The target is a DUF4352 domain-containing protein, and the sequence used here may cover only one of its domains. The binding site is made of β-strands and neighboring loops, which offer a mix of backbone hydrogen-bonding groups, hydrophobic side chains and charged residues.

Target sequence: MEHTYGDFMTQEQVNAVSFVVISEDVGRTTYGGAMILKPIVKIETEVLPYHLKYSVSFGYILRNKELHTVEIEISNKDGDVVDISDITKVQFSDTSLYDDEGNRQDFSLIGDAGLTSSPGIHLQEYGKFSIKIKFNGEVLGETFFVVMPTGSYNEGVNYE

The starting design is an 88-residue minibinder: KKRRKFDIWIRNYAPFYVKDKNGEEIRVRIPEIRLTNINDDRVRVGIMAEDVETGISVEVVEIIDIDAVLTLSVLDEAIKKLIEKLEK

Predicted complex (target, then binder):
Amino acid sequence: MEHTYGDFMTQEQVNAVSFVVISEDVGRTTYGGAMILKPIVKIETEVLPYHLKYSVSFGYILRNKELHTVEIEISNKDGDVVDISDITKVQFSDTSLYDDEGNRQDFSLIGDAGLTSSPGIHLQEYGKFSIKIKFNGEVLGETFFVVMPTGSYNEGVNYE
Amino acid sequence: KKRRKFDIWIRNYAPFYVKDKNGEEIRVRIPEIRLTNINDDRVRVGIMAEDVETGISVEVVEIIDIDAVLTLSVLDEAIKKLIEKLEK
């Protein structure tokens, strides 16, 4: 039985997020890419609430011509929302992203994007916080960070 | 629970072709789009357009209604401005 390779390919290009990083800031490299400044995985603090100023960066592939909504959401360990962005609407028209013959560009909306908090937020508790990137209401990317008391990680470990 | 505003940036890596006034193809990319909320109703949109071959770029800034879908009318204007700059 002969099997055509293309018969099992997906029917349509879907939106995707390739990476998500929370960081203290985002700069620009000499070559125009994003420079993620001080990625955040763990926050150690003796004091709560902890004031966090942050940026969330992500890589994306979006279908051309469609209306997209984008938002981020941060939740605590219990699933309660502690920060949530307004919904941003984005749509690129056909005339600006097509070649001269009207052919659609492959992966015509591929790049990176991000959001910067201003002002920051006050984290009220220790524990794991989840960050979700939603496109059109669907979570396409996710990451996390942990807030813990100072020194709790190393307690009880003694190396001679 | 309460939604709040963020400053947003978008960078697109996929270049595309447009024609200049002489019908000649140029390869363009949009290295950056920035959105800054002005108030509850208005958004400032900044768009850079760049000629891939030469690296020559322009920026267009426009204020649009927040209810409007972020459209490419600002992008079209940036491409026109880039083409004009390349013809000098």

Every structure and binding outcome described here is computed rather than measured. In the starting model, the binder's N-terminal loop lies against target residues D83 to I87, and its first strand pairs with the target strand running from I110 to T116. Each variant is made from the best design so far and compared with it.

The first variant combines K2→M in the N-terminal loop with K19→L in the second strand. Binder K2 only grazes target I84, while K19 rests against target D100. Predicted binding is about the same, and the starting design stays. Neither new side chain holds a steady contact. Elsewhere, binder R3 loses some contacts, including its salt bridge to target E71, while binder K5 gains a backbone hydrogen bond to target S118. Neither replaced lysine appears essential.

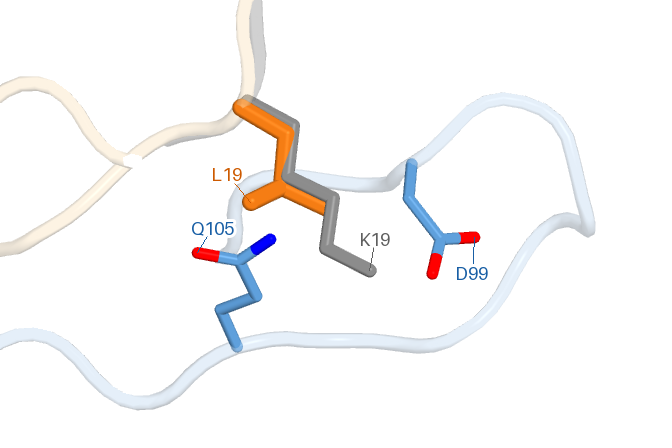
K19→L near target D99 and Q105, with the old binder laid onto the new pose, the old side chain in gray, the new one in orange and target residues in blue. Only one of the repeated predictions is pictured each time, with dashes for its possible hydrogen bonds; some don't hold up in repeat predictions, and the text doesn't count them.

W9→D in the first strand comes together with I66→V in a loop. Binder W9 packs against target V26, A113, G114 and L115 and shares a backbone hydrogen bond with G114; binder I66 has no steady target contact. This variant is a better predicted binder, and both substitutions are carried forward. D9 keeps the backbone bond without the tryptophan's packing, and V66 still has no lasting contact. Binder R4 gains a hydrogen bond to target S117 and binder R11 packs against target A34, while binder N12 loses its bond to target S108. The strand pairing apparently needs no large aromatic here, but the contacts do not clearly explain the gain, and neither substitution can be credited alone.

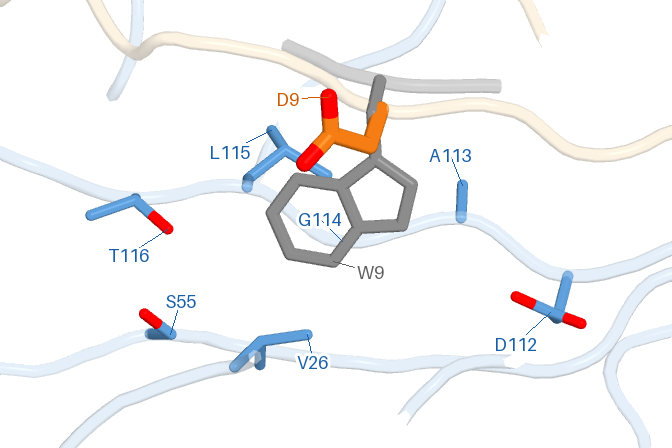
W9→D with target V26, D112, A113, G114 and L115.

D76→H changes a residue of the binder's helix that lightly brushes target S93 and T95. The substitution is computed to be highly unfavorable and is dropped. The variant cannot be placed on the target with confidence, so it has no new contacts to interpret. The aspartate's faint contacts do not explain so large an effect.

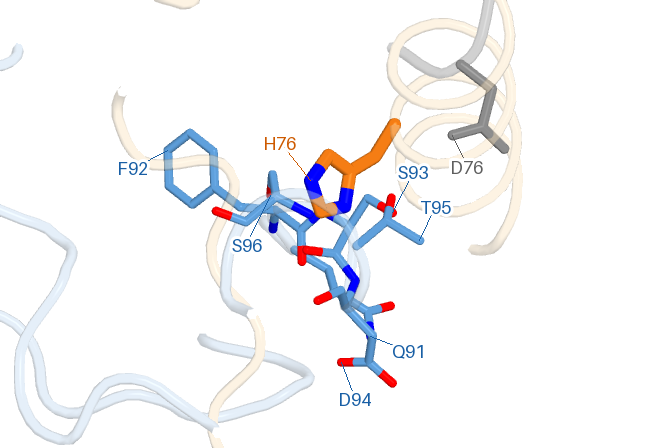
D76→H near target Q91 to S96, with the variant laid onto the earlier design's pose.

In the third strand, E25→R reverses the charge of a glutamate that sits close to the similarly charged target D100. Predicted binding is essentially unchanged, so E25 stays. The arginine packs against D100 without forming a salt bridge, which suggests that charge at this spot matters little.

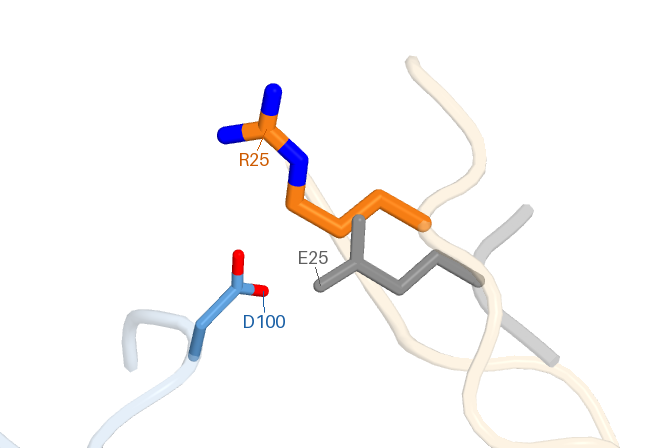
E25→R beside target D100.

R3→Y replaces an N-terminal loop arginine that forms a salt bridge with target E71, packs along target I84 to I87 and hydrogen-bonds to the S85 backbone. The result is a poorer predicted binder, and R3 is retained. The tyrosine makes only glancing contact with target D86. The loop's other contacts shift too: binder R4 loses its salt bridge to target D83 and its backbone bond to target I84, and binder K5 takes up those partners. The long, positive arginine probably helps hold this loop in register.

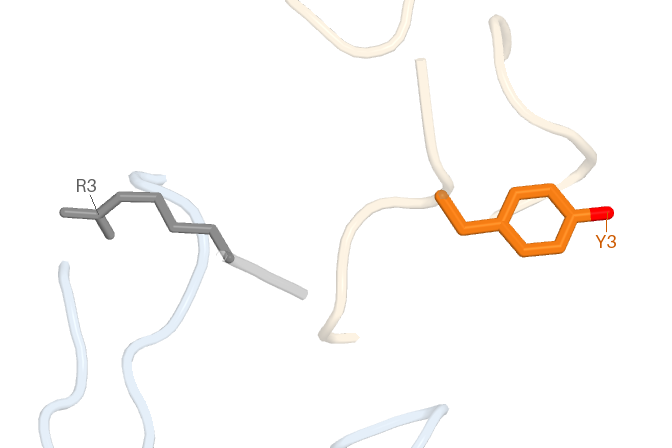
R3→Y with the old binder laid onto the new pose and no target residue close enough to be drawn.

Further along that loop, F6→S removes a ring nestled among target Y54, I72, S85, L115, T116 and S117. This variant is a far poorer predicted binder and is set aside. Of those partners, serine reaches only L115, and binder R4 also loses its hydrogen bond to the backbone of target P119. A small polar side chain most likely leaves this partly hydrophobic pocket unfilled.

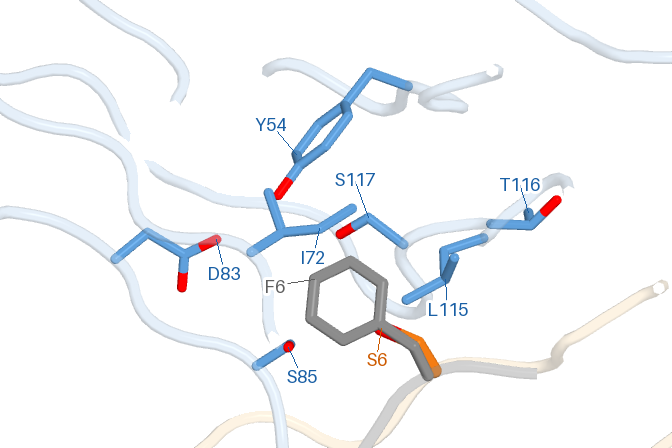
F6→S among target Y54, I72, S85, L115, T116 and S117.

L72→N alters a helix residue that lies against target Q91, F92 and S93. The substitution is computed to be favorable and joins the best design so far. N72 still packs against F92 and S93 and adds a hydrogen bond to the S93 backbone. Nearby, binder V69 now contacts target V90, and binder L70 contacts target F92. The amide offers a bond that leucine cannot make, and it may help seat the preceding binder loop.

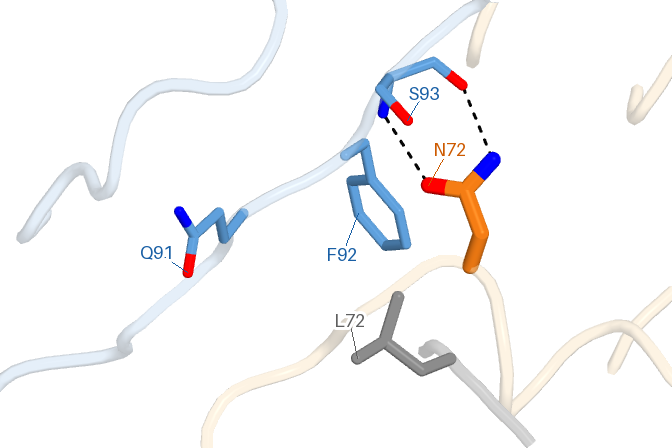
L72→N with target Q91, F92 and S93.

K5→P replaces the N-terminal loop lysine that forms a salt bridge with target D86. It gives a poorer predicted binder, so K5 stays. Proline keeps only marginal contact with D86. The lost charge pair is the simplest explanation, although proline's restricted backbone could also contribute.

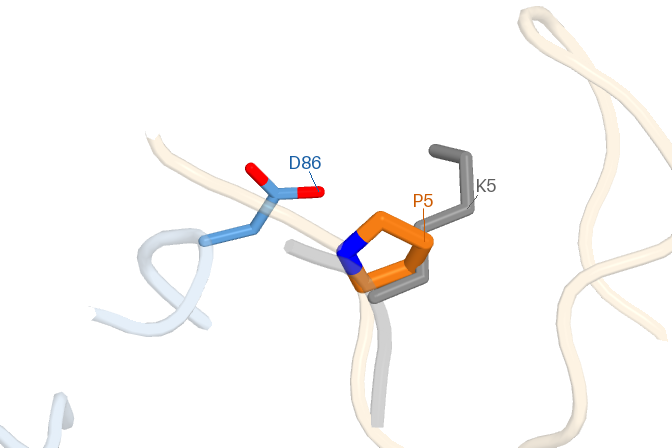
K5→P beside target D86.

In the first strand, N12→I changes a residue that by now only skims target Y60, L109 and I110. The variant is a better predicted binder, and I12 is carried forward. Isoleucine packs against target F92, and binder R4 gains packing with target D83. A β-branched hydrophobic residue suits a strand, and it probably makes better use of the nearby aromatic ring than a loosely engaged amide does.

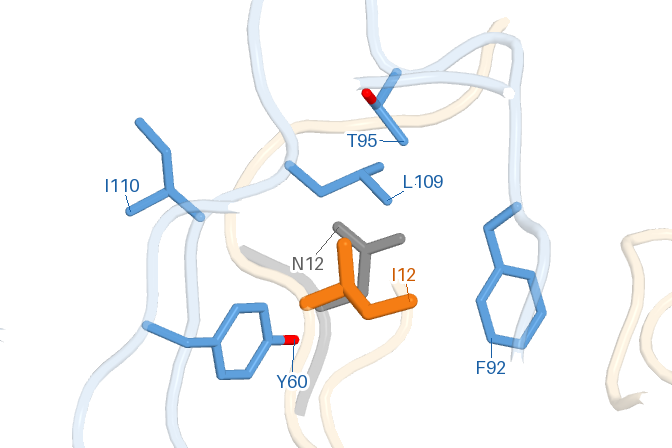
N12→I with target Y60, F92, T95, L109 and I110.

R11→G removes the neighboring side chain, which packs against target G33, A34 and D112 and forms a salt bridge with D112. The R11 backbone also hydrogen-bonds to target Y60 and D112. The substitution is computed to be roughly neutral, and R11 is kept. Glycine preserves both backbone bonds, while binder D9 gains a salt bridge to target R28 and binder I10 packs against target Y60. Either these contacts compensate, or the backbone supplies most of what position 11 contributes.

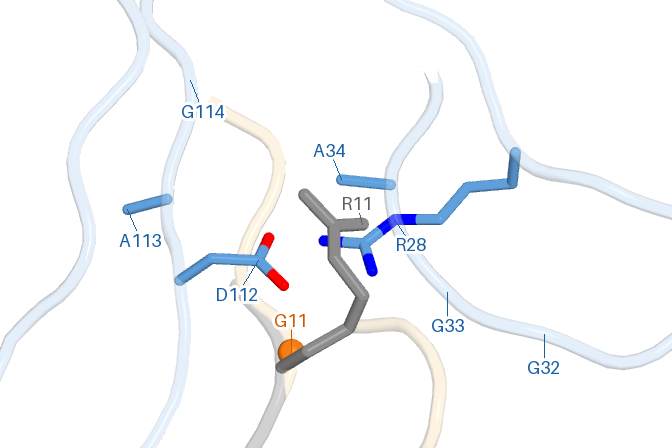
R11→G with target R28, G33, A34 and D112.

A14→N lies in the loop after the first strand, where alanine makes slight contact with target I110. This substitution is computed to be favorable, and the variant becomes the best design so far. N14 hydrogen-bonds to the backbone of target S108 and I110 and packs against target L109. The gain probably comes from the amide reaching backbone groups that a methyl group cannot bond with.

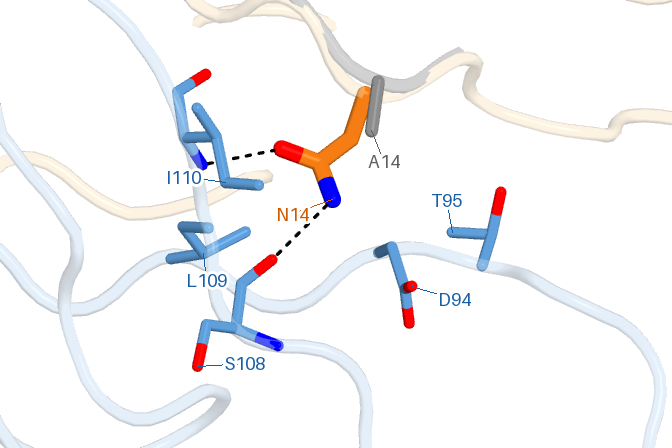
A14→N with target D94, T95, S108, L109 and I110.

Y17→L replaces a second-strand tyrosine that rests on target S96 and hydrogen-bonds through its backbone to target T95. Predicted binding hardly moves, and Y17 remains. Leucine keeps the contact with S96, though not the hydrogen bond, so this packing does not seem to require an aromatic ring.

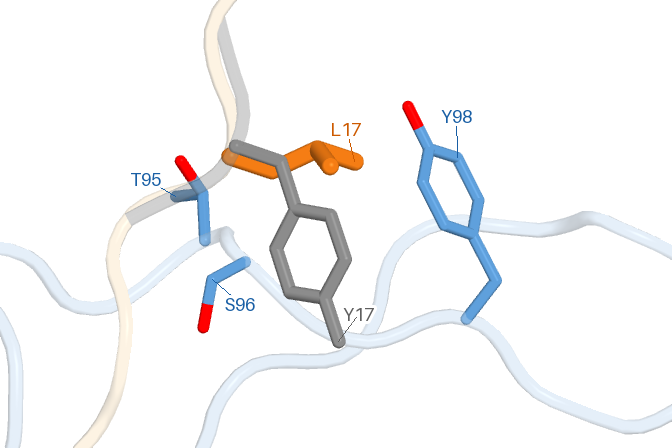
Y17→L with target T95, S96 and Y98.

In the fourth strand, R34→A shortens an arginine that lies against target R28, bringing two positive charges together. The variant is a comparable predicted binder and is not adopted. Alanine has no steady target contact. Lost packing and relieved repulsion may cancel, although contacts also change elsewhere, with binder V74 now meeting target F92.

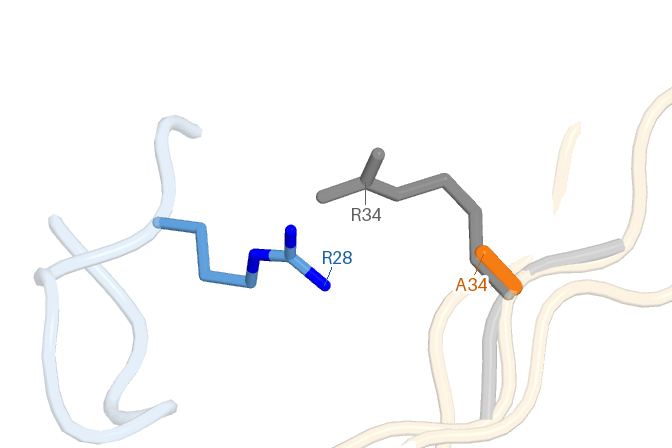
R34→A beside target R28.

On the same strand, E32→D trims a glutamate that packs against target R28 and forms a salt bridge with it. The computed effect is about neutral, so E32 stays. Aspartate keeps both interactions, suggesting that the flexible target arginine can accommodate either length of acidic side chain.

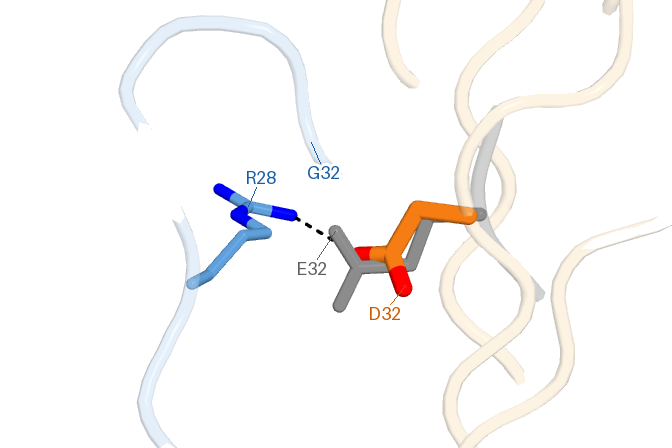
E32→D with target R28 and G32.

N14→V is paired with E25→M. Binder N14 bonds to the backbone of target S108 and I110 and packs against L109, while binder E25 now just grazes target L97. Together the substitutions are computed to be unfavorable, and neither is kept. V14 packs against target I110 without the hydrogen bonds, and M25 contacts target Y98, which also gains a backbone bond with binder Y17. Losing the amide's bonds is a plausible cause, consistent with asparagine's advantage over alanine, but this variant does not separate the two substitutions.

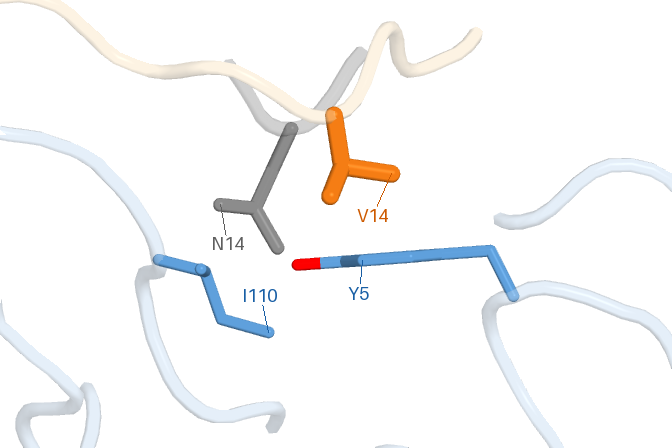
N14→V near target Y5 and I110, with the old binder laid onto the new pose.

D7→N removes the charge from a first-strand residue whose backbone pairs with that of target T116. Predicted binding stays much the same, and D7 is retained. Asparagine makes the same backbone hydrogen bond, which presumably depends little on side-chain charge.

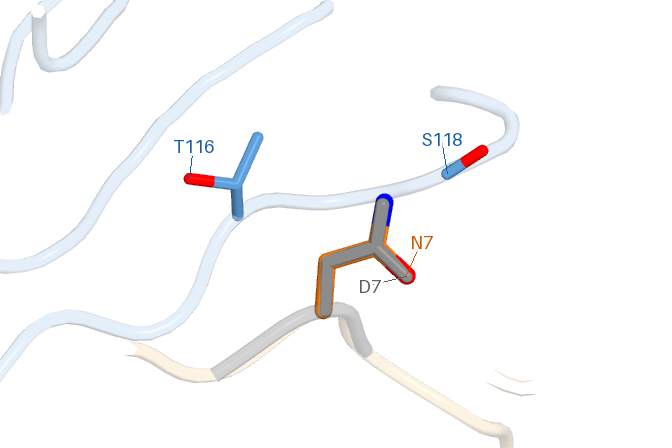
D7→N with target T116 and S118.

The best design overall carries W9→D, N12→I, A14→N, I66→V and L72→N. It is a far better predicted binder than the starting design, and its interface is modelled with confidence.

Final sequence: KKRRKFDIDIRIYNPFYVKDKNGEEIRVRIPEIRLTNINDDRVRVGIMAEDVETGISVEVVEIIDVDAVLTNSVLDEAIKKLIEKLEK

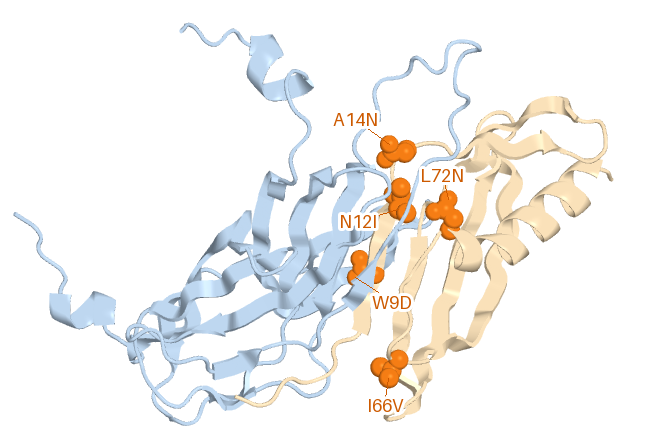
The whole final complex, with the target in pale blue, the binder in pale orange and the side chains that differ from the start as orange spheres.

The predictions favor a binder whose first strand and following loop pair with target I110 to T116 through the backbone of binder positions 7, 9, 11 and 13. Side chains at 7, 9 and 11 tolerate the substitutions tried, all of which preserve that pairing. The N-terminal loop is more demanding. It favors a large hydrophobic group such as F6 for the pocket around target Y54, I72 and L115, and positive residues at 3 and 5 facing target E71 and D86. Binder R4 adds a similar salt bridge with target D83, although no variant tests it.

Around target F92, the models favor a hydrophobic residue such as isoleucine at binder position 12, alongside contacts from binder I33 and L70. Where the target offers free backbone groups, at S108, I110 and S93, they favor asparagine at binder positions 14 and 72. Either acidic residue at binder position 32 pairs with target R28, while positions 2, 17, 19, 25 and 34 appear more permissive. The predictions argue against putting a small polar residue at binder position 6, giving up the positive side chains at 3 and 5, and probably removing the amide at 14. They also favor keeping binder D76, where histidine is computed to be highly unfavorable even though the aspartate hardly meets the target.